The target is 6-carboxy-5,6,7,8-tetrahydropterin synthase from Lactobacillaceae, or possibly one domain of it: MSNKVLTYRLRTFINATHAVRWQGVQGVAHPHTWELILDIQPMTYPQPMKFEDIETVINDSIAVFSGEFLNTVAPFDDINPTLENFAEVLFDILTTALLKISCQLLDLSVGESPTRFINIALAQD

The starting binder is a 115-residue nanobody: QLQLVESGGGLVQAGGSMRLSCAASRNIKLLRMGWHRQAPGKQRELVAKIFLKFINYADSVKGRFTISRDNTKNTVYLQMNSLKVEDTAVYYCAAYNFFVGETYWGQGTQVTVSS

The site is largely helical. It combines nonpolar target residues, including V64, A74, P75, I79, V89 and I93, with the acidic D77, D78, E88 and D92. The binder covers the nonpolar surface with L30 from CDR1, F51, L52 and F54 from CDR2, and Y96, F98 and F99 from CDR3. Its R32, K49 and K53 form salt bridges with target D77, D78 and E88, respectively.

Numbering runs sequentially along each chain and follows no antibody scheme. Each candidate is made from the best design so far, the incumbent, and compared with it. Every structure and binding effect here is computed, not measured.

Is L31Y a good idea or a bad idea for binding?

A bad idea: predicted binding drops sharply. Binder L31, in CDR1, has no stable contact with the target, so the contacts don't explain the loss, and the candidate cannot be placed reliably. The larger tyrosine may disturb the loop that positions its neighbours, L30 and R32.

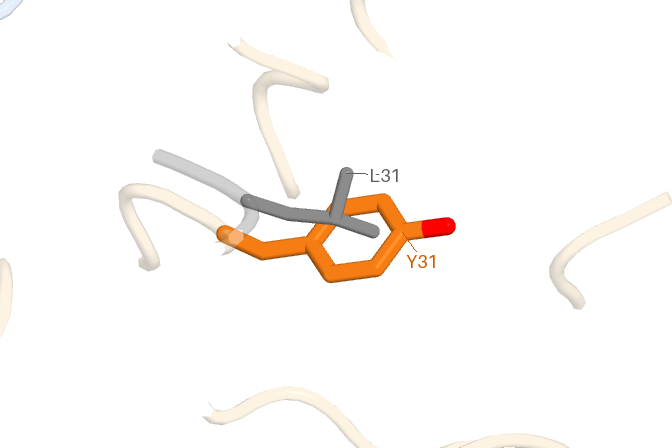
L31Y is shown with the old side chain in gray and the new in orange; target residues, blue in these close-ups, are too distant to appear here. Each close-up shows one of several predicted models, with close polar atoms joined by dashes; a bond that most other predictions lack is treated as absent in the text.

Would you expect F98D to loosen this binder's hold on the target?

Yes, the modelled hold loosens greatly. F98, in CDR3, rests against target V64, A74 and P75. Aspartate yields no dependable bound structure, probably because it puts a short, charged side chain against a nonpolar patch that cannot repay the cost of shedding water.

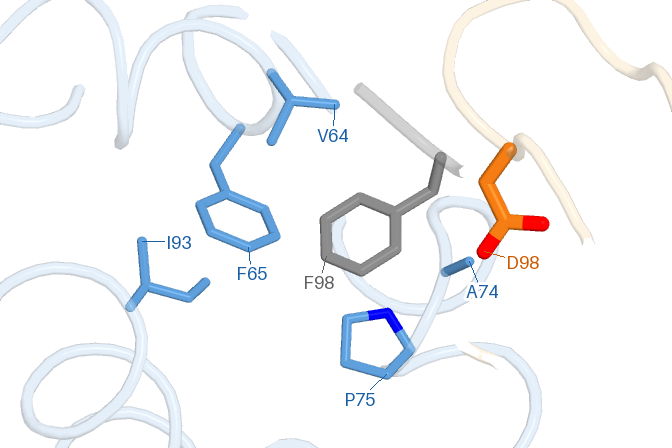
F98D is overlaid on the incumbent's pose beside target V64, F65, A74, P75 and I93.

Compared with the incumbent, does the L52W version have improved binding?

No, predicted binding declines steeply. L52, in CDR2, fits against target V89 and D92. Tryptophan is also hydrophobic but much bulkier, so crowding is a plausible cause, although its own contacts remain uncertain.

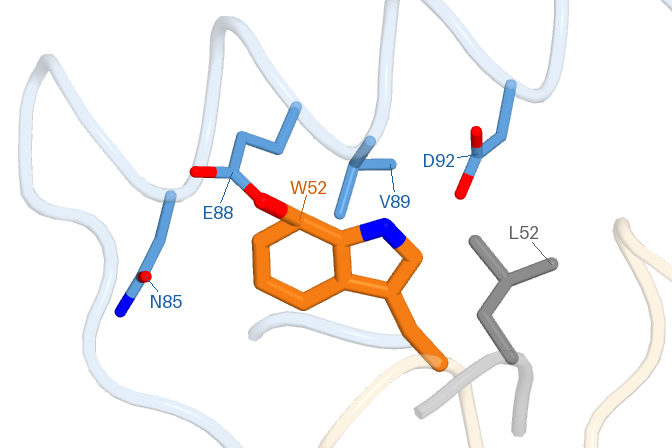
L52W appears with target N85, E88, V89 and D92.

True or false: R32N changes binding very little?

False; computed binding deteriorates badly. R32 reaches from CDR1 to form a salt bridge with target D77. Asparagine is shorter and neutral, and presumably cannot replace that link. The model finds no convincing placement for this candidate.

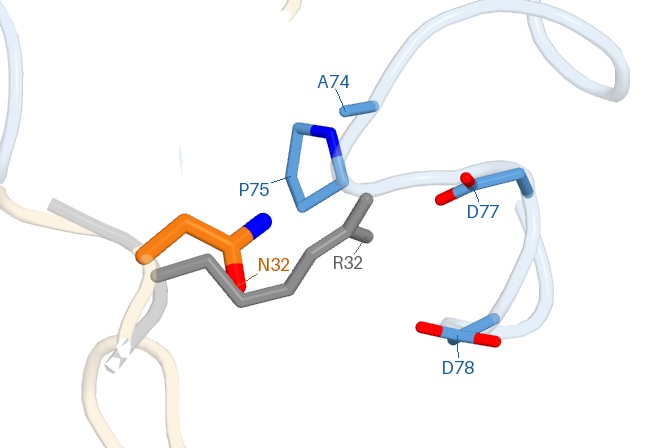
R32N is superimposed on the incumbent's pose near target A74, P75, D77 and D78.

Can you tell me if L30V together with F99V compromises binding?

Yes, predicted binding is compromised. Binder L30 lies against target I93 and T96, while binder F99 meets target V64 and I93. Two short valines may leave the surface around I93 poorly covered, but their positions are unclear, and neither mutation can be blamed individually.

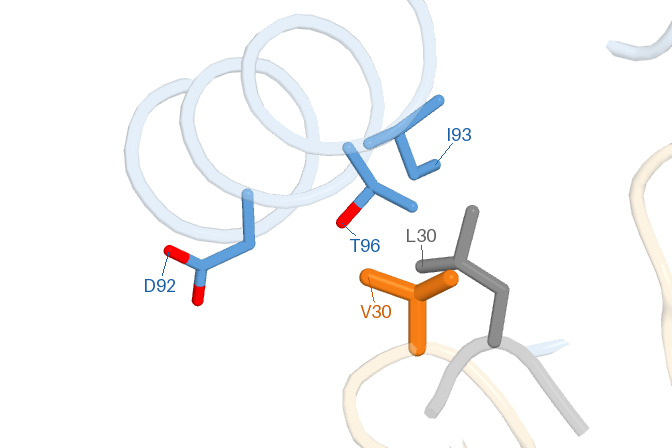
L30V is drawn with target D92, I93 and T96.

What's the verdict on F54Y?

Unfavourable, with much weaker predicted binding. F54, in CDR2, nestles among target I79, N85 and V89. Tyrosine adds only a hydroxyl, yet no trustworthy complex emerges. Perhaps that polar tip finds neither room nor a hydrogen-bond partner. The starting design remains the incumbent.

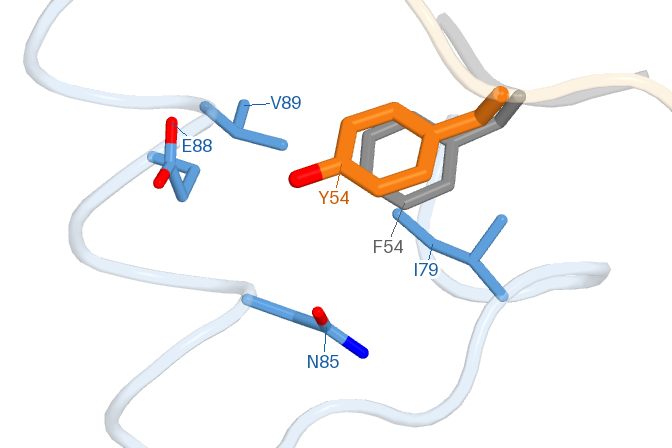
F54Y is seen beside target I79, N85, E88 and V89.

N56K with F98M: good idea or bad idea?

Good idea: predicted affinity rises greatly, and both mutations carry forward in the new incumbent. In CDR2, N56 only grazes target D78, whereas the longer, positive K56 forms a salt bridge with it. In CDR3, M98 keeps the phenylalanine's contacts with target A74 and P75 and trades V64 for F65.

Unlike aspartate, methionine keeps position 98 nonpolar, and its flexibility may help it follow the surface. The gain could come from either mutation or both, since neither is tested alone.

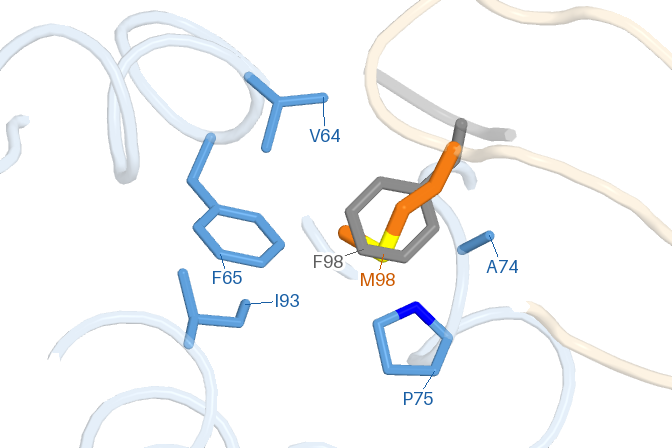
F98M is shown among target V64, F65, A74, P75 and I93.

Would you expect L52W to loosen the hold of this new incumbent?

Yes, the predicted hold is again far looser. Binder L52 still sits against target V89 and D92, and tryptophan again leaves the binding arrangement unresolved. The mutations elsewhere apparently do nothing to accommodate a large ring here.

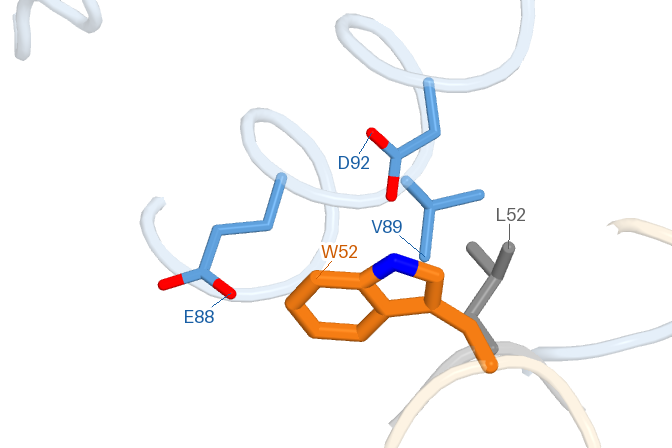
L52W is laid over the incumbent's pose next to target E88, V89 and D92.

Could you tell me whether the F54W version binds better than the incumbent?

Yes, modelled binding improves, and this candidate takes over. In the outgoing incumbent, binder F54 touches target I79 and N85 but no longer V89. W54 reaches all of them. Its broader ring probably covers the patch more fully, without the projecting hydroxyl of tyrosine. The gain comes even though binder K56 loses its salt bridge with target D78.

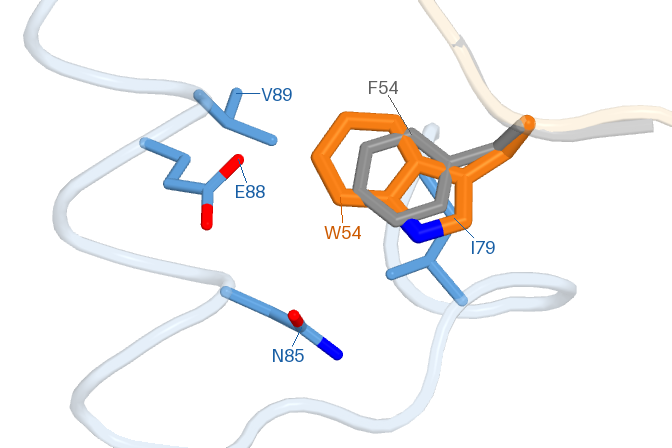
F54W appears alongside target I79, N85, E88 and V89.

True or false: compared with the incumbent, L30Q makes little difference?

False; predicted binding falls a long way. Binder L30 leans on target I93 and T96, and the glutamine candidate has no clear bound position. A polar amide is likely a poor substitute for leucine's hydrocarbon branches against an isoleucine.

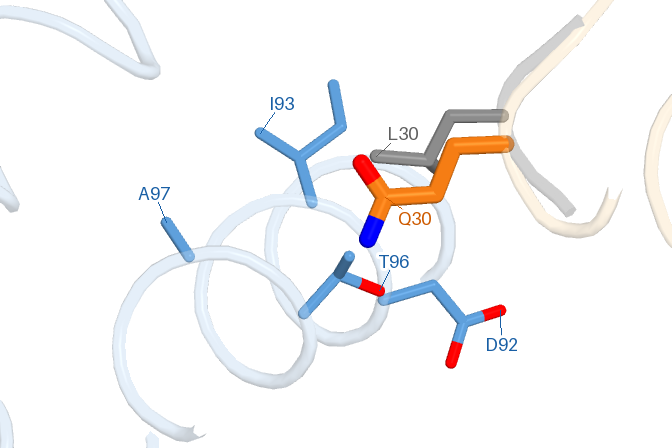
L30Q is overlaid on the incumbent's pose with target D92, I93, T96 and A97.

Does L52H compromise binding?

Yes, severely, according to the prediction. Binder L52 contacts target V89 and D92, while the histidine cannot be located with confidence. Histidine is smaller than tryptophan, so bulk may not be the whole story: a flat ring may simply fit less well than a branched aliphatic chain.

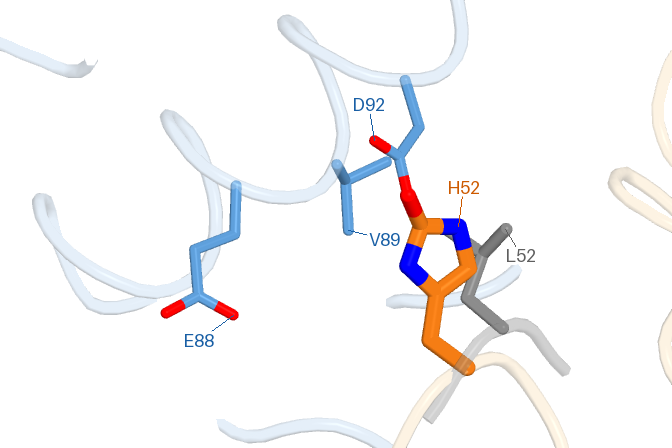
L52H is drawn beside target E88, V89 and D92.

What's the verdict on L30R?

Unfavourable, with far weaker computed binding. Target D92 is near enough to make a positive charge look appealing, but so is target K100, which could repel it. No reliable structure shows what the arginine does. As with glutamine, the likely cost is losing leucine's nonpolar fit against target I93 and T96.

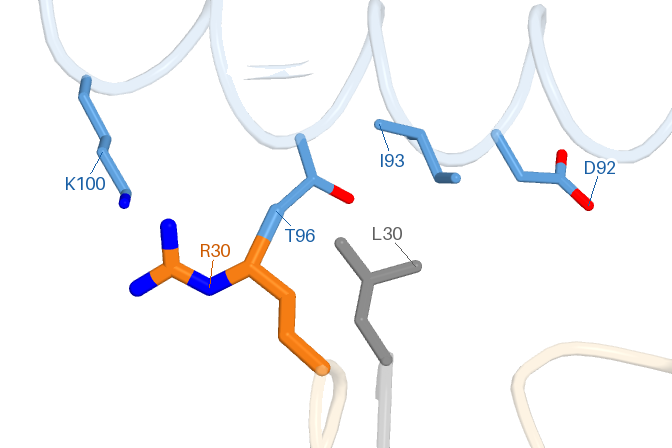
L30R is shown near target D92, I93, T96 and K100.

How about R32Y: good idea or bad idea for binding?

Bad idea; predicted binding drops. In the incumbent, binder R32 forms salt bridges with both target D77 and D78. Y32 instead rests on target P75 and hydrogen-bonds to D78, while binder K56 regains its bridge to D78. These contacts apparently do not make up for the arginine's. Together with R32N, this suggests that positive charge matters here.

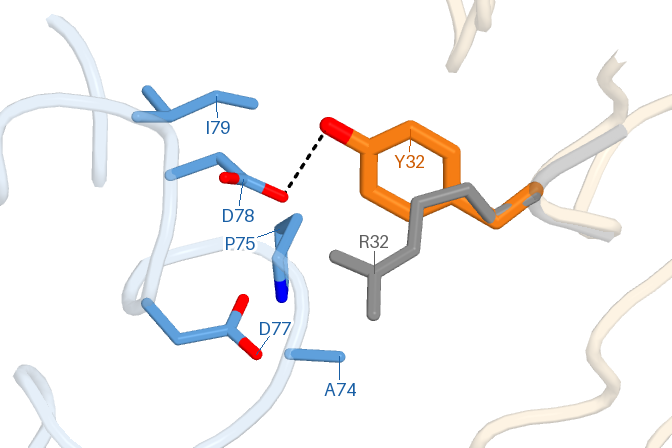
R32Y appears with target A74, P75, D77, D78 and I79.

Would you expect K29Y to loosen the binder's hold?

No, it tightens the predicted hold, and the mutation joins the incumbent. K29, in CDR1, merely brushes target T96. Y29 lies against target D92 and hydrogen-bonds to it, and the neighbouring binder L30 gains a contact with D92 too. Tyrosine offers both a ring for packing and a hydroxyl for bonding, which seems to put an underused position to work.

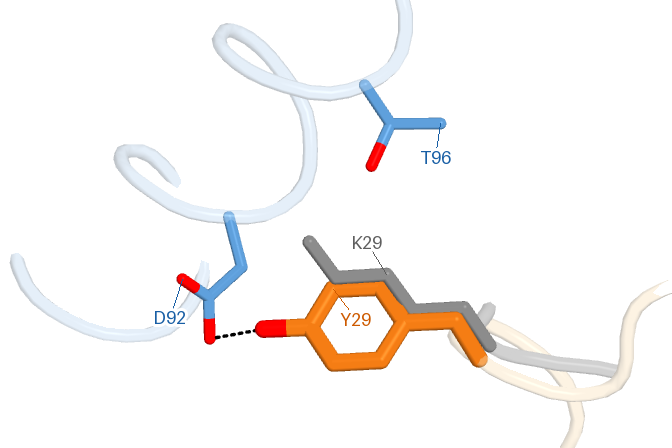
K29Y is seen next to target D92 and T96.

Against the incumbent, does the version with F51R and W54F have improved binding?

No, predicted binding declines heavily. F51, in CDR2, covers target P75 and V89, and binder W54 covers target I79, N85 and V89. The new contacts are uncertain, but arginine brings a charge to a nonpolar spot, and phenylalanine reverses an earlier gain. Both may contribute, in shares that this candidate cannot separate.

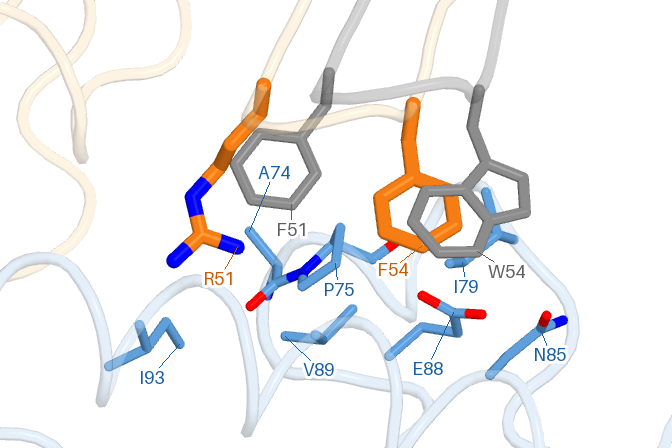
F51R and W54F are shown with target residues including P75, I79, N85 and V89.

True or false: F51L with L52Y changes binding very little?

False; modelled binding deteriorates greatly. In the incumbent, binder F51 meets target P75 and V89, and binder L52 now touches only target D92. The candidate has no credible placement. Leucine may underfill position 51, and tyrosine may share the trouble of the other rings at 52, though neither effect is isolated.

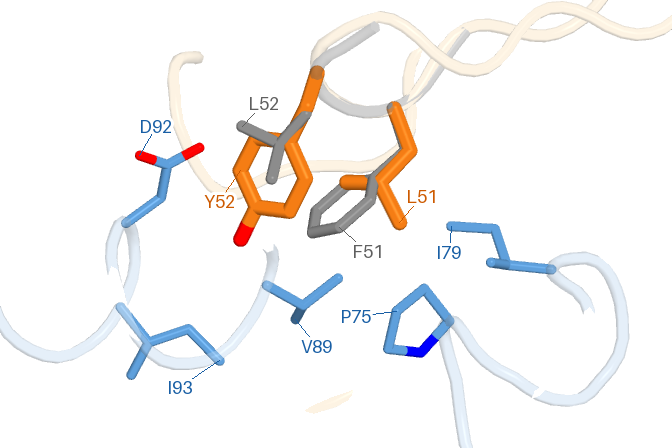
F51L and L52Y are superimposed on the incumbent's pose by target P75, I79, V89, D92 and I93.

Which design comes out best overall?

The one carrying K29Y, F54W, N56K and F98M has a confidently modelled interface and is predicted to bind far better than the start. Its sequence is: QLQLVESGGGLVQAGGSMRLSCAASRNIYLLRMGWHRQAPGKQRELVAKIFLKWIKYADSVKGRFTISRDNTKNTVYLQMNSLKVEDTAVYYCAAYNMFVGETYWGQGTQVTVSS

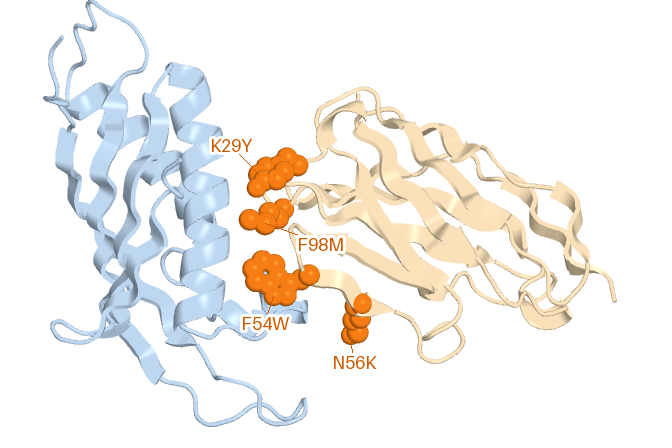
The whole final complex shows the target in pale blue and the binder in pale orange, with the side chains changed by K29Y, F54W, N56K and F98M as orange spheres.

So what does this target want from a binder?

The predictions favour closely fitted nonpolar side chains, with positive partners for the nearby acids. Binder L30, M98 and F99 gather around target I93, while binder F51, Y96 and M98 cover the target loop at A74 and P75. Position 54 does best with tryptophan across target I79, N85 and V89. At target D92, the favoured partners are leucine at 52 and a hydrogen-bonding tyrosine at 29.

For charge, the models favour binder R32 facing target D77 and D78. Binder K49 and K53 also pair with target D78 and E88, though no candidate tests them. Binder K56 and M98 are supported only as a pair, and the K56 salt bridge is absent from the final model.

The predictions argue against polar or charged replacements at 30, aspartate at 98, neutral replacements at 32, rings at 52, and tyrosine at 54 or 31. They also disfavour shrinking 30 and 99 together, and both candidates that replace F51 fare poorly, although each carries a second mutation.